Substitutions in a nanobody directed at the acid stress chaperone HdeA

The target was HdeA from Rhodospirillales, an acid stress chaperone of the kind that helps keep other proteins from aggregating at low pH. The binder was a nanobody of 118 residues, numbered here sequentially along the chain rather than by an antibody scheme. Three loops, CDR1, CDR2 and CDR3, supply most of such a domain's binding surface, and the framework holds them in place. Every structure and every outcome below was computed; none has been tested at the bench, so whether any of these designs binds is unknown.

Target sequence: MSKSIVTRLAAAALVTGSVLGTAGLAAAQDMNAMYSQYHQAIRAAEVCRDMKLDPATWSKVSTYIDQKINYEIPAGQRLTLIEAAKTDTRVLVEKKGCDSEDVGALLGLYDSELASL
Starting design: QVQLQESGGGLVQPGGSLRLSCIASGRLSDFEIAGWFRQVPGKERTFVSGIGIDSGRTYYVNSVKGRFTISRDRAKNTVYLQMNSLKPEDTAVYYCAALDKLYPEVYWGQGTQVTVSS

Co-folded model of the target and the binder:
């Protein structure tokens, strides 16, 4: 699974917040990318803010993500995307730091959409 | 911390059967989804089959439908993969994976080798 392809599509899809209206393959890739980016945002917040979502918060967050995506991601793909997001975020933070623009974008996503849930 | 342990792999003739087991060190009810992936050397790990722990809903890739059956026994904290009508292309290391209900954590086992050789 190419990390760069999935990550780049996720960022673009989240910024627009819209369905692309293209073929089903393109729409499915957008939904996977959105799913991945939400998990990257959570991981960035956990690592950079020394926090851990408690079970009640995770329940609200996971429900929000599922509703926002409005598409059931198959079980195998969900497992793969979550693991890749954790790895990609750990590497990004190690390489660029929590004060970097790239990590800041993930923290901003967490703050704007997930932190108040 | 949760650990997953696979067993049941081995060498088998084409057309044969194997049953893989994945025992969780914690309660299986703590997971939303569990499943099996497989990896051939030099290739990416790929999804084989999954099961929703509470719902019992099962998922299979097309290449194994009708031949493989996933199940779970919550009392034994174990997920099973019954593999029938095995083919040489099923040869791989099989990994158990599980998604935690309460945290965005995926846990992986260490893998068990399945070899189908004529």
């Amino acid at each position: 699974m190419s990390k760069s392809i999935v990550t780049r599509l996720a960022a673009a899809a989240l910024v627009t917040g819209s369905v692309l209206g293209t073929a089903g393959l393109a729409a499915a890739q957008d939904m996977n990318a959105m799913y991945s980016q939400y998990h990257q945002a959570i991981r960035a917040a956990e690592v950079c803010r020394d926090m851990k979502l408690d079970p009640a918060t995770w329940s609200k967050v996971s429900t929000y993500i599922d509703q926002k995506i409005n598409y059931e991601i198959p079980a195998g793909q969900r497992l793969t995307l979550i693991e890749a997001a954790k790895t990609d975020t750990r590497v990004l933070v190690e390489k660029k730091g929590c004060d970097s623009e790239d990590v800041g974008a993930l923290l901003g996503l967490y703050d704007s959409e997930l932190a108040s849930l | 911390q949760v650990q997953l342990q696979e067993s049941g792999g081995g060498l088998v003739q084409p057309g044969g059967s194997l049953r893989l087991s994945c025992i969780a060190s914690g309660r299986l009810s703590d997971f939303e989804i569990a499943g099996w992936f497989r990896q051939v050397p030099g290739k990416e790990r790929t999804f084989v089959s999954g099961i929703g722990i509470d719902s019992g809903r099962t998922y299979y890739v097309n290449s194994v439908k009708g031949r493989f059956t996933i199940s779970r026994d919550r009392a034994k904290n174990t997920v099973y993969l019954q593999m029938n009508s095995l083919k040489p292309e099923d040869t791989a290391v099989y990994y158990c994976a599980a998604l935690d209900k309460l945290y965005p954590e995926v846990y992986w086992g260490q893998g068990t080798q399945v070899t189908v050789s004529s």

The starting design had no dependable placement on HdeA. The model did not settle on one way of docking it, so none of its residues could be assigned a trustworthy partner. Its CDR1 carried E32, I33, A34 and G35, its CDR2 included G52 and Y59, and its CDR3 ran through L99, D100, K101, L102, Y103, P104, E105 and V106. Each candidate below was built on the baseline, meaning the best design up to that point, and was compared with it.

1. The first candidate combined A34F in CDR1 with D100S in CDR3. Its predicted affinity was far higher than that of the starting design, and both substitutions were carried forward in the new baseline. No before-and-after comparison of contacts was possible, because the starting design had no reliable pose. In the new one, F34 had no lasting contact with the target, while S100 made only slight contact with the target's W58. D100S removed a negative charge from the tip of CDR3, which may have eased its approach to the aromatic W58, but the two changes came together and neither can be credited alone.

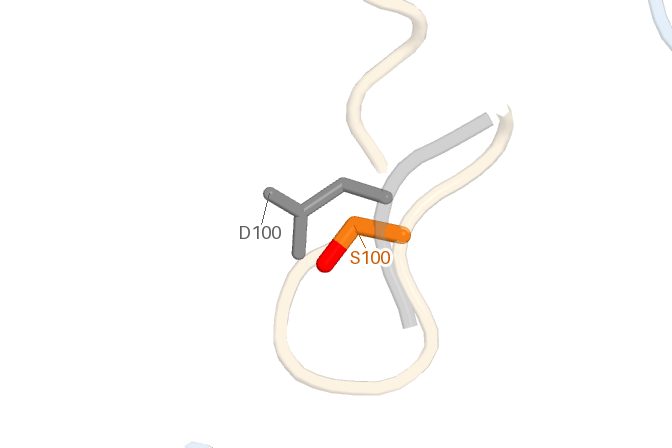
Close-up of D100S, with the old side chain in gray and the new one in orange; target residues are blue in these views, but none lies close enough to be drawn here. Throughout, dashed lines are the polar contacts of just the one model drawn; the text counts only contacts that most of the models share.

2. Next came E32K in CDR1 together with Y103I in CDR3. Computed binding was essentially unchanged, and the baseline stayed as it was. In the baseline, E32 formed a salt bridge with the target's R78 but also sat near D66, a residue of the same charge. K32 reversed this arrangement, pairing with D66 and resting against S62. At the other position, Y103 had lain against P55 while its backbone hydrogen-bonded to W58; I103 kept the backbone bond and lost the contact with P55. S100 gained a backbone hydrogen bond to W58, and P104 came to rest on I42. The gains and losses may have offset one another, though the pairing hides what each substitution did.

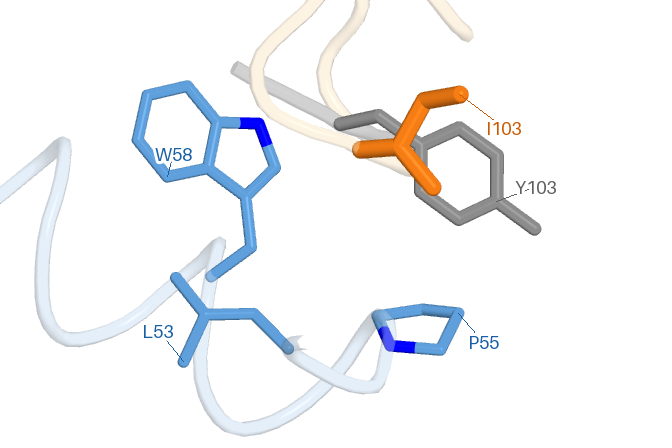
Close-up of Y103I, with L53, P55 and W58 of the target.

3. The third candidate paired F34A, which restored the original CDR1 residue, with Y103L. It was a poorer predicted binder than the baseline and was not adopted. F34 had made no lasting contact, and A34 only grazed the target's L79. At position 103, leucine touched L53, D54, P55 and W58 lightly, but the tyrosine's packing against P55 and its backbone hydrogen bond to W58 were both gone. P104 gained a contact with L53. The lost backbone bond may have contributed to the decline, although the reversal at position 34 could equally have done so.

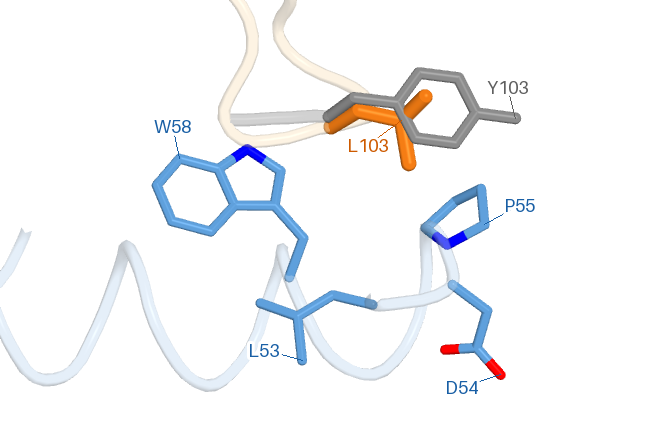
Close-up of Y103L, with L53, D54, P55 and W58 of the target.

4. G35R in CDR1 and K101D in CDR3 were then introduced together. Predicted affinity was far lower, and the baseline was retained. G35 had sat lightly against the target's L79, and K101 had offered a backbone hydrogen bond to W58. With both residues replaced, the model no longer gave a dependable pose, so the new contacts cannot be read. A large, charged arginine in place of glycine beside a hydrophobic leucine is a plausible source of trouble, but the charge reversal at position 101 was not tested separately.

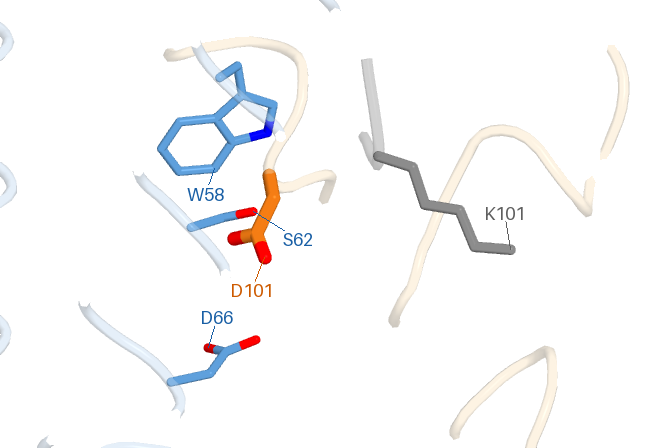
Close-up of K101D, laid onto the earlier design's pose, with W58, S62 and D66 of the target.

5. The fifth candidate carried I33F in CDR1 and V106Y in CDR3. Computed binding went down sharply, and neither substitution was kept. In the baseline, I33 packed against A75, R78 and L79, while V106 lay against L79, I82 and E83, so both side chains helped to cover the hydrophobic stretch around L79. The candidate had no trustworthy pose. Two larger aromatic rings may have been too bulky for the space that the aliphatic side chains had occupied, though the result does not show which one mattered more.

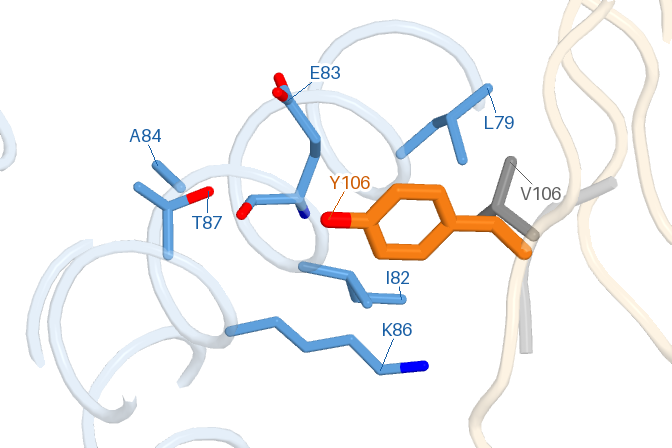
Close-up of V106Y, with L79, I82, E83, A84, K86 and T87 of the target.

6. Two CDR2 substitutions followed, G52I and Y59H. This candidate was a better predicted binder, and both changes passed into the baseline. G52 had no lasting contact, whereas I52 packed against the target's E72. H59 took over the tyrosine's place against P74 and A75, touching the same two residues. The extra surface supplied by isoleucine is one possible reason for the gain, but histidine arrived in the same step and the credit cannot be divided.

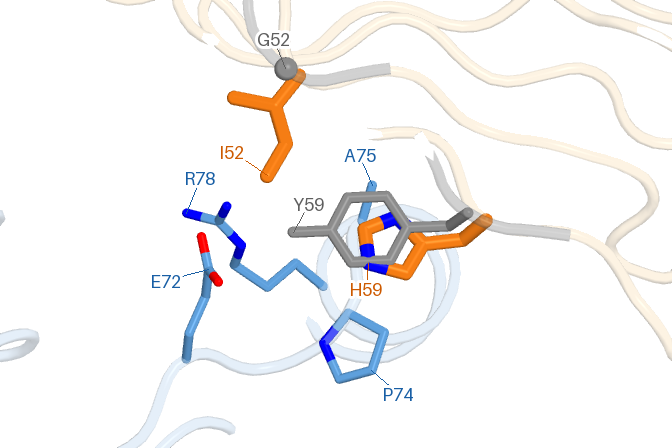
Close-up of Y59H and G52I, with E72, P74, A75 and R78 of the target.

7. V106I was tried alone in CDR3. Predicted affinity was lower, and valine remained in the baseline. The listed contacts do not explain the result: valine and isoleucine both packed against L79, I82 and E83. Isoleucine is slightly larger, so a tight fit at this position is a reasonable inference, but no more than that.

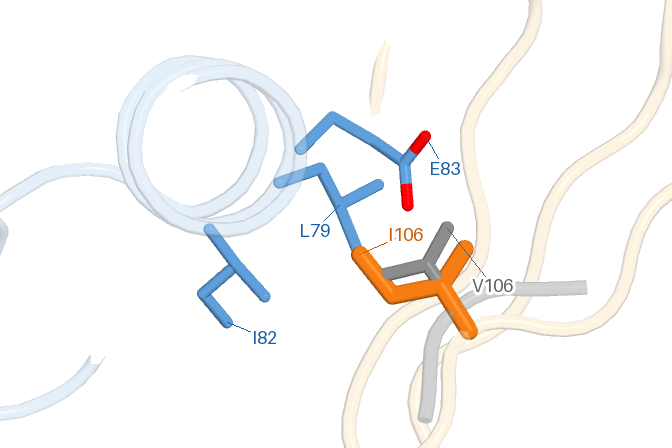
Close-up of V106I, with L79, I82 and E83 of the target.

8. E32K returned, this time as the only substitution. Computed binding went up, and K32 joined the baseline. E32 had been bridged to R78; K32 instead formed a salt bridge with D66 and packed against S62. L99 gained a contact with W58, while the binder's R57 lost its salt bridge with E72. A positive side chain suits the negative charge of D66, which probably contributed to the improvement despite the loss at R57.

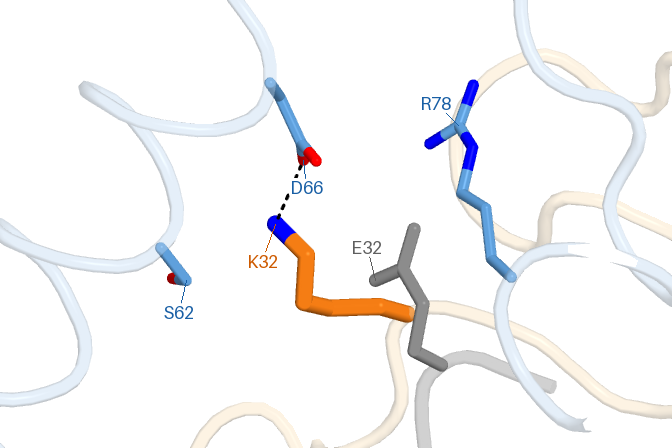
Close-up of E32K, with S62, D66 and R78 of the target.

9. L99V and P104W were combined in CDR3. The outcome was a far lower predicted affinity, and the baseline did not change. L99 had packed against W58 and I82; V99 kept I82, lost W58 and touched L79. P104 had rested on I42 and W58, with a backbone hydrogen bond to R43. W104 reached much further, contacting H39, I42, R43, E46, W58 and K86, and its backbone bonded to K86 instead. V106, meanwhile, lost its contact with L79. The larger count of neighbors around tryptophan did not translate into a better prediction, and the contacts alone do not say why.

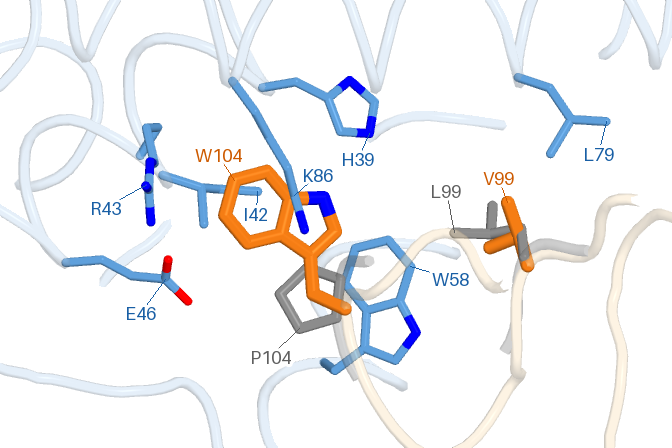
Close-up of P104W and L99V, with H39, I42, R43, E46, W58, L79 and K86 of the target.

10. H59I in CDR2 was paired with P104R in CDR3. This was a much poorer predicted binder, and neither residue was carried forward. H59 had packed against P74 and A75, and its side chain had hydrogen-bonded to the backbone of A75; I59 kept only P74. R104 stayed against I42 and W58 and added a salt bridge with E46 and hydrogen bonds to H39, including one to its backbone. Isoleucine cannot form the side-chain hydrogen bond that histidine made, which may explain part of the loss. The new polar contacts of R104 evidently did not compensate in the prediction.

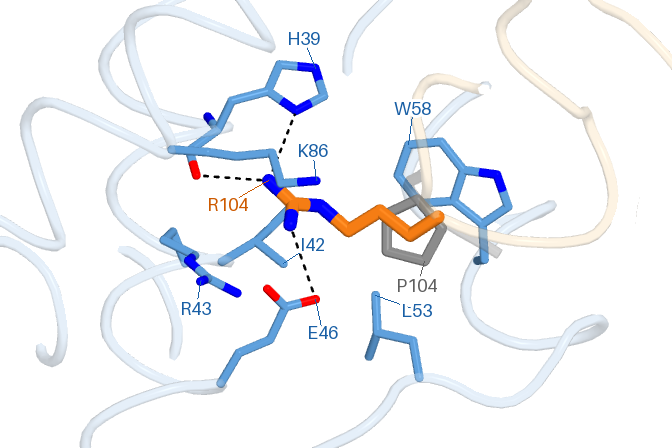
Close-up of P104R, with H39, I42, R43, E46, L53, W58 and K86 of the target.

11. I52Y was examined by itself in CDR2. Predicted affinity came out lower, and I52 was kept. Isoleucine now lay against A75. Tyrosine held that contact and added R78, with side-chain hydrogen bonds to R78 and to the backbone of I73. Elsewhere, K32 lost its packing on S62 and came near the like-charged R78, and H59 lost its hydrogen bond to the backbone of A75. These disturbances in neighboring contacts may have outweighed the local gains.

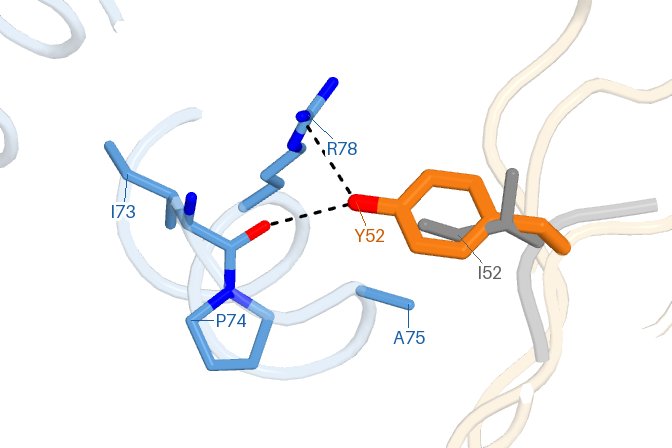
Close-up of I52Y, with I73, P74, A75 and R78 of the target.

12. K101T, in CDR3, was another single substitution. Computed binding held level, and the baseline retained lysine. K101 had made a backbone hydrogen bond to W58; T101 lost it and only brushed P55 and W58. Since the change also removed a positive charge at no predicted cost, neither that charge nor this one hydrogen bond appears essential.

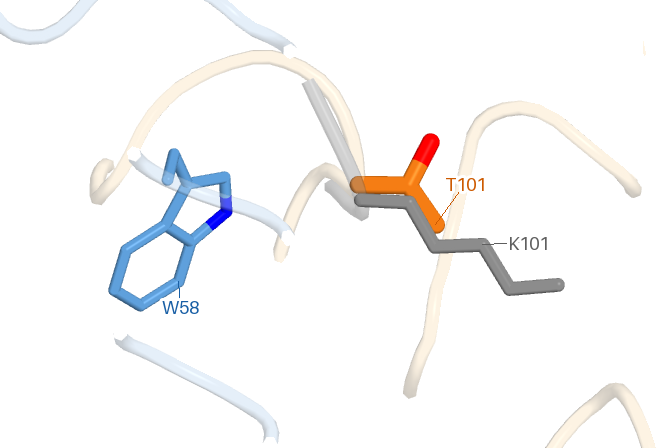
Close-up of K101T, with W58 of the target.

13. A97Y and E105D, both in CDR3, were introduced together. Predicted affinity fell by a large margin, and the baseline stood. A97 had made slight contact with L79, and E105 with R43. The candidate had no reliable pose, so nothing can be said about what the new residues touched. Replacing the small alanine with a bulky tyrosine is the more drastic change, but the shorter acid at position 105 may also have played a part.

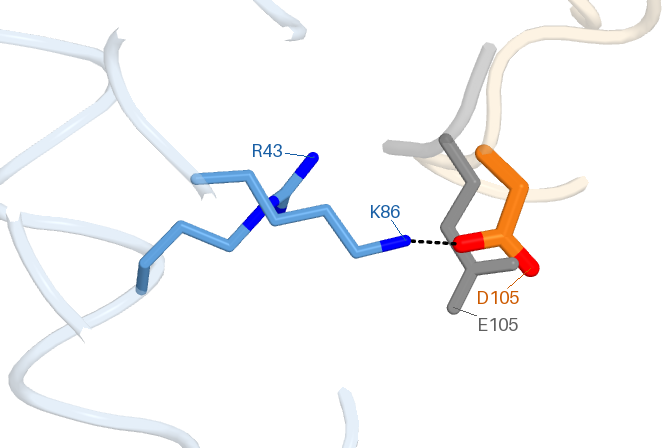
Close-up of E105D, with R43 and K86 of the target.

14. L99I isolated position 99. It was a far poorer predicted binder, and leucine stayed. L99 had packed against W58 and I82; I99 kept I82, lost W58, and picked up R78 and L79. Leucine and isoleucine are equal in size and similarly hydrophobic, so the difference probably lies in shape: isoleucine, like valine, branches right beside the backbone.

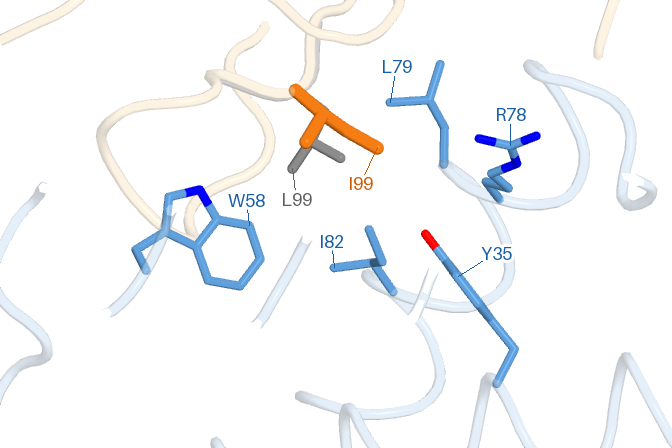
Close-up of L99I, with Y35, W58, R78, L79 and I82 of the target.

15. Y103I was now tested without a partner, on a baseline that already contained K32, I52 and H59. Predicted affinity was higher, and I103 was carried forward. The tyrosine's packing on P55 disappeared, but the backbone hydrogen bond to W58 survived. P104 gained a backbone hydrogen bond to K86, and L99 lost its contact with W58. The aromatic ring therefore seems dispensable here, with a smaller aliphatic side chain serving at least as well in the prediction.

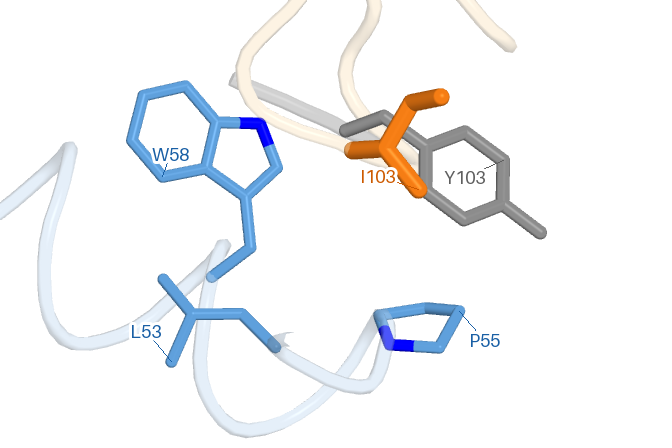
Close-up of Y103I, with L53, P55 and W58 of the target.

16. I33W was made alone in CDR1. Computed binding dropped steeply, and I33 was retained. Isoleucine had packed against A75, R78 and L79, whereas the tryptophan candidate had no dependable pose. The much larger ring system may simply not have fitted where isoleucine had been.

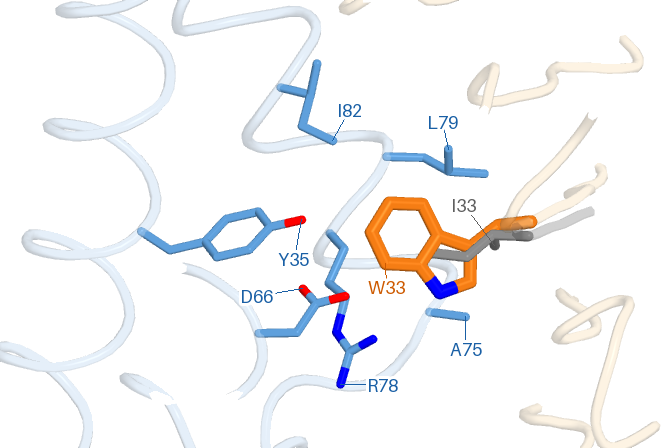
Close-up of I33W, with Y35, D66, A75, R78, L79 and I82 of the target.

17. G35L in CDR1 accompanied P104L in CDR3. The candidate's predicted affinity was far lower, and the baseline was left unchanged. G35 had touched L79 lightly; P104 had rested on I42 and W58 and made its backbone hydrogen bond to K86. No trustworthy pose remained. Both new side chains were larger than those they replaced, so crowding is possible, but the two effects cannot be separated.

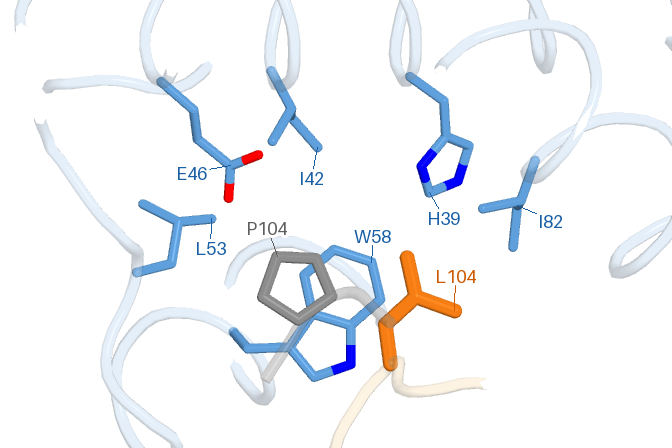
Close-up of P104L, with H39, I42, E46, L53, W58 and I82 of the target.

The overall best design was the candidate from paragraph 15. It differed from the starting design by E32K, A34F, G52I, Y59H, D100S and Y103I, and its predicted affinity was far higher.

Final design: QVQLQESGGGLVQPGGSLRLSCIASGRLSDFKIFGWFRQVPGKERTFVSGIIIDSGRTHYVNSVKGRFTISRDRAKNTVYLQMNSLKPEDTAVYYCAALSKLIPEVYWGQGTQVTVSS

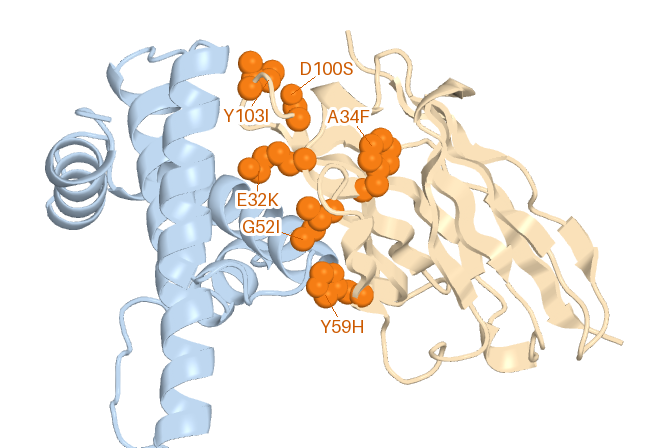
The whole final complex, with the target in pale blue, the binder in pale orange and the side chains that differ from the starting design as orange spheres.

Unlike the starting design, this one had a confident predicted interface. At its center lay a hydrophobic patch of the target formed by A75, G76, L79 and I82. I33, L99 and V106 covered much of it, joined by the framework residues F37 and F47. On one side, K32 met S62 and D66, and H59 held P74 and A75. On the other, P104 rested on I42 and W58, L102 lay against P55, and the backbones of S100 and I103 bonded to W58. E105 formed a salt bridge with K86 despite having the like-charged E46 nearby, and W108 packed against and hydrogen-bonded to E83.

For this target, the predictions favored medium-sized aliphatic side chains over the hydrophobic patch. Position 33 called for isoleucine: tryptophan alone was much worse, and phenylalanine fared badly in a pair. Position 99 called for leucine, since isoleucine alone was much worse and valine did poorly beside another change. Position 106 favored valine, with even isoleucine costing something. At position 32 a positive charge facing D66 was preferred, although its benefit showed only when it was introduced alone.

In CDR2, isoleucine at position 52 was favored over tyrosine, and histidine at 59 offered both packing and a hydrogen bond, though these two entered together. At position 103, isoleucine was favored over tyrosine in the later baseline, while leucine was tried only in a losing pair. Position 101 tolerated threonine. Proline at 104 is best left alone, as tryptophan, arginine and leucine all accompanied large losses, each time with a second change. The same caution applies to bulk at the small residues G35 and A97, and to shortening E105. The value of F34 and S100 remains unresolved individually.

More broadly, added contacts did not guarantee a better prediction. What the predictions favored was a close aliphatic fit around L79 and I82, a positive charge at D66, and a CDR3 that kept its proline beside I42 and W58.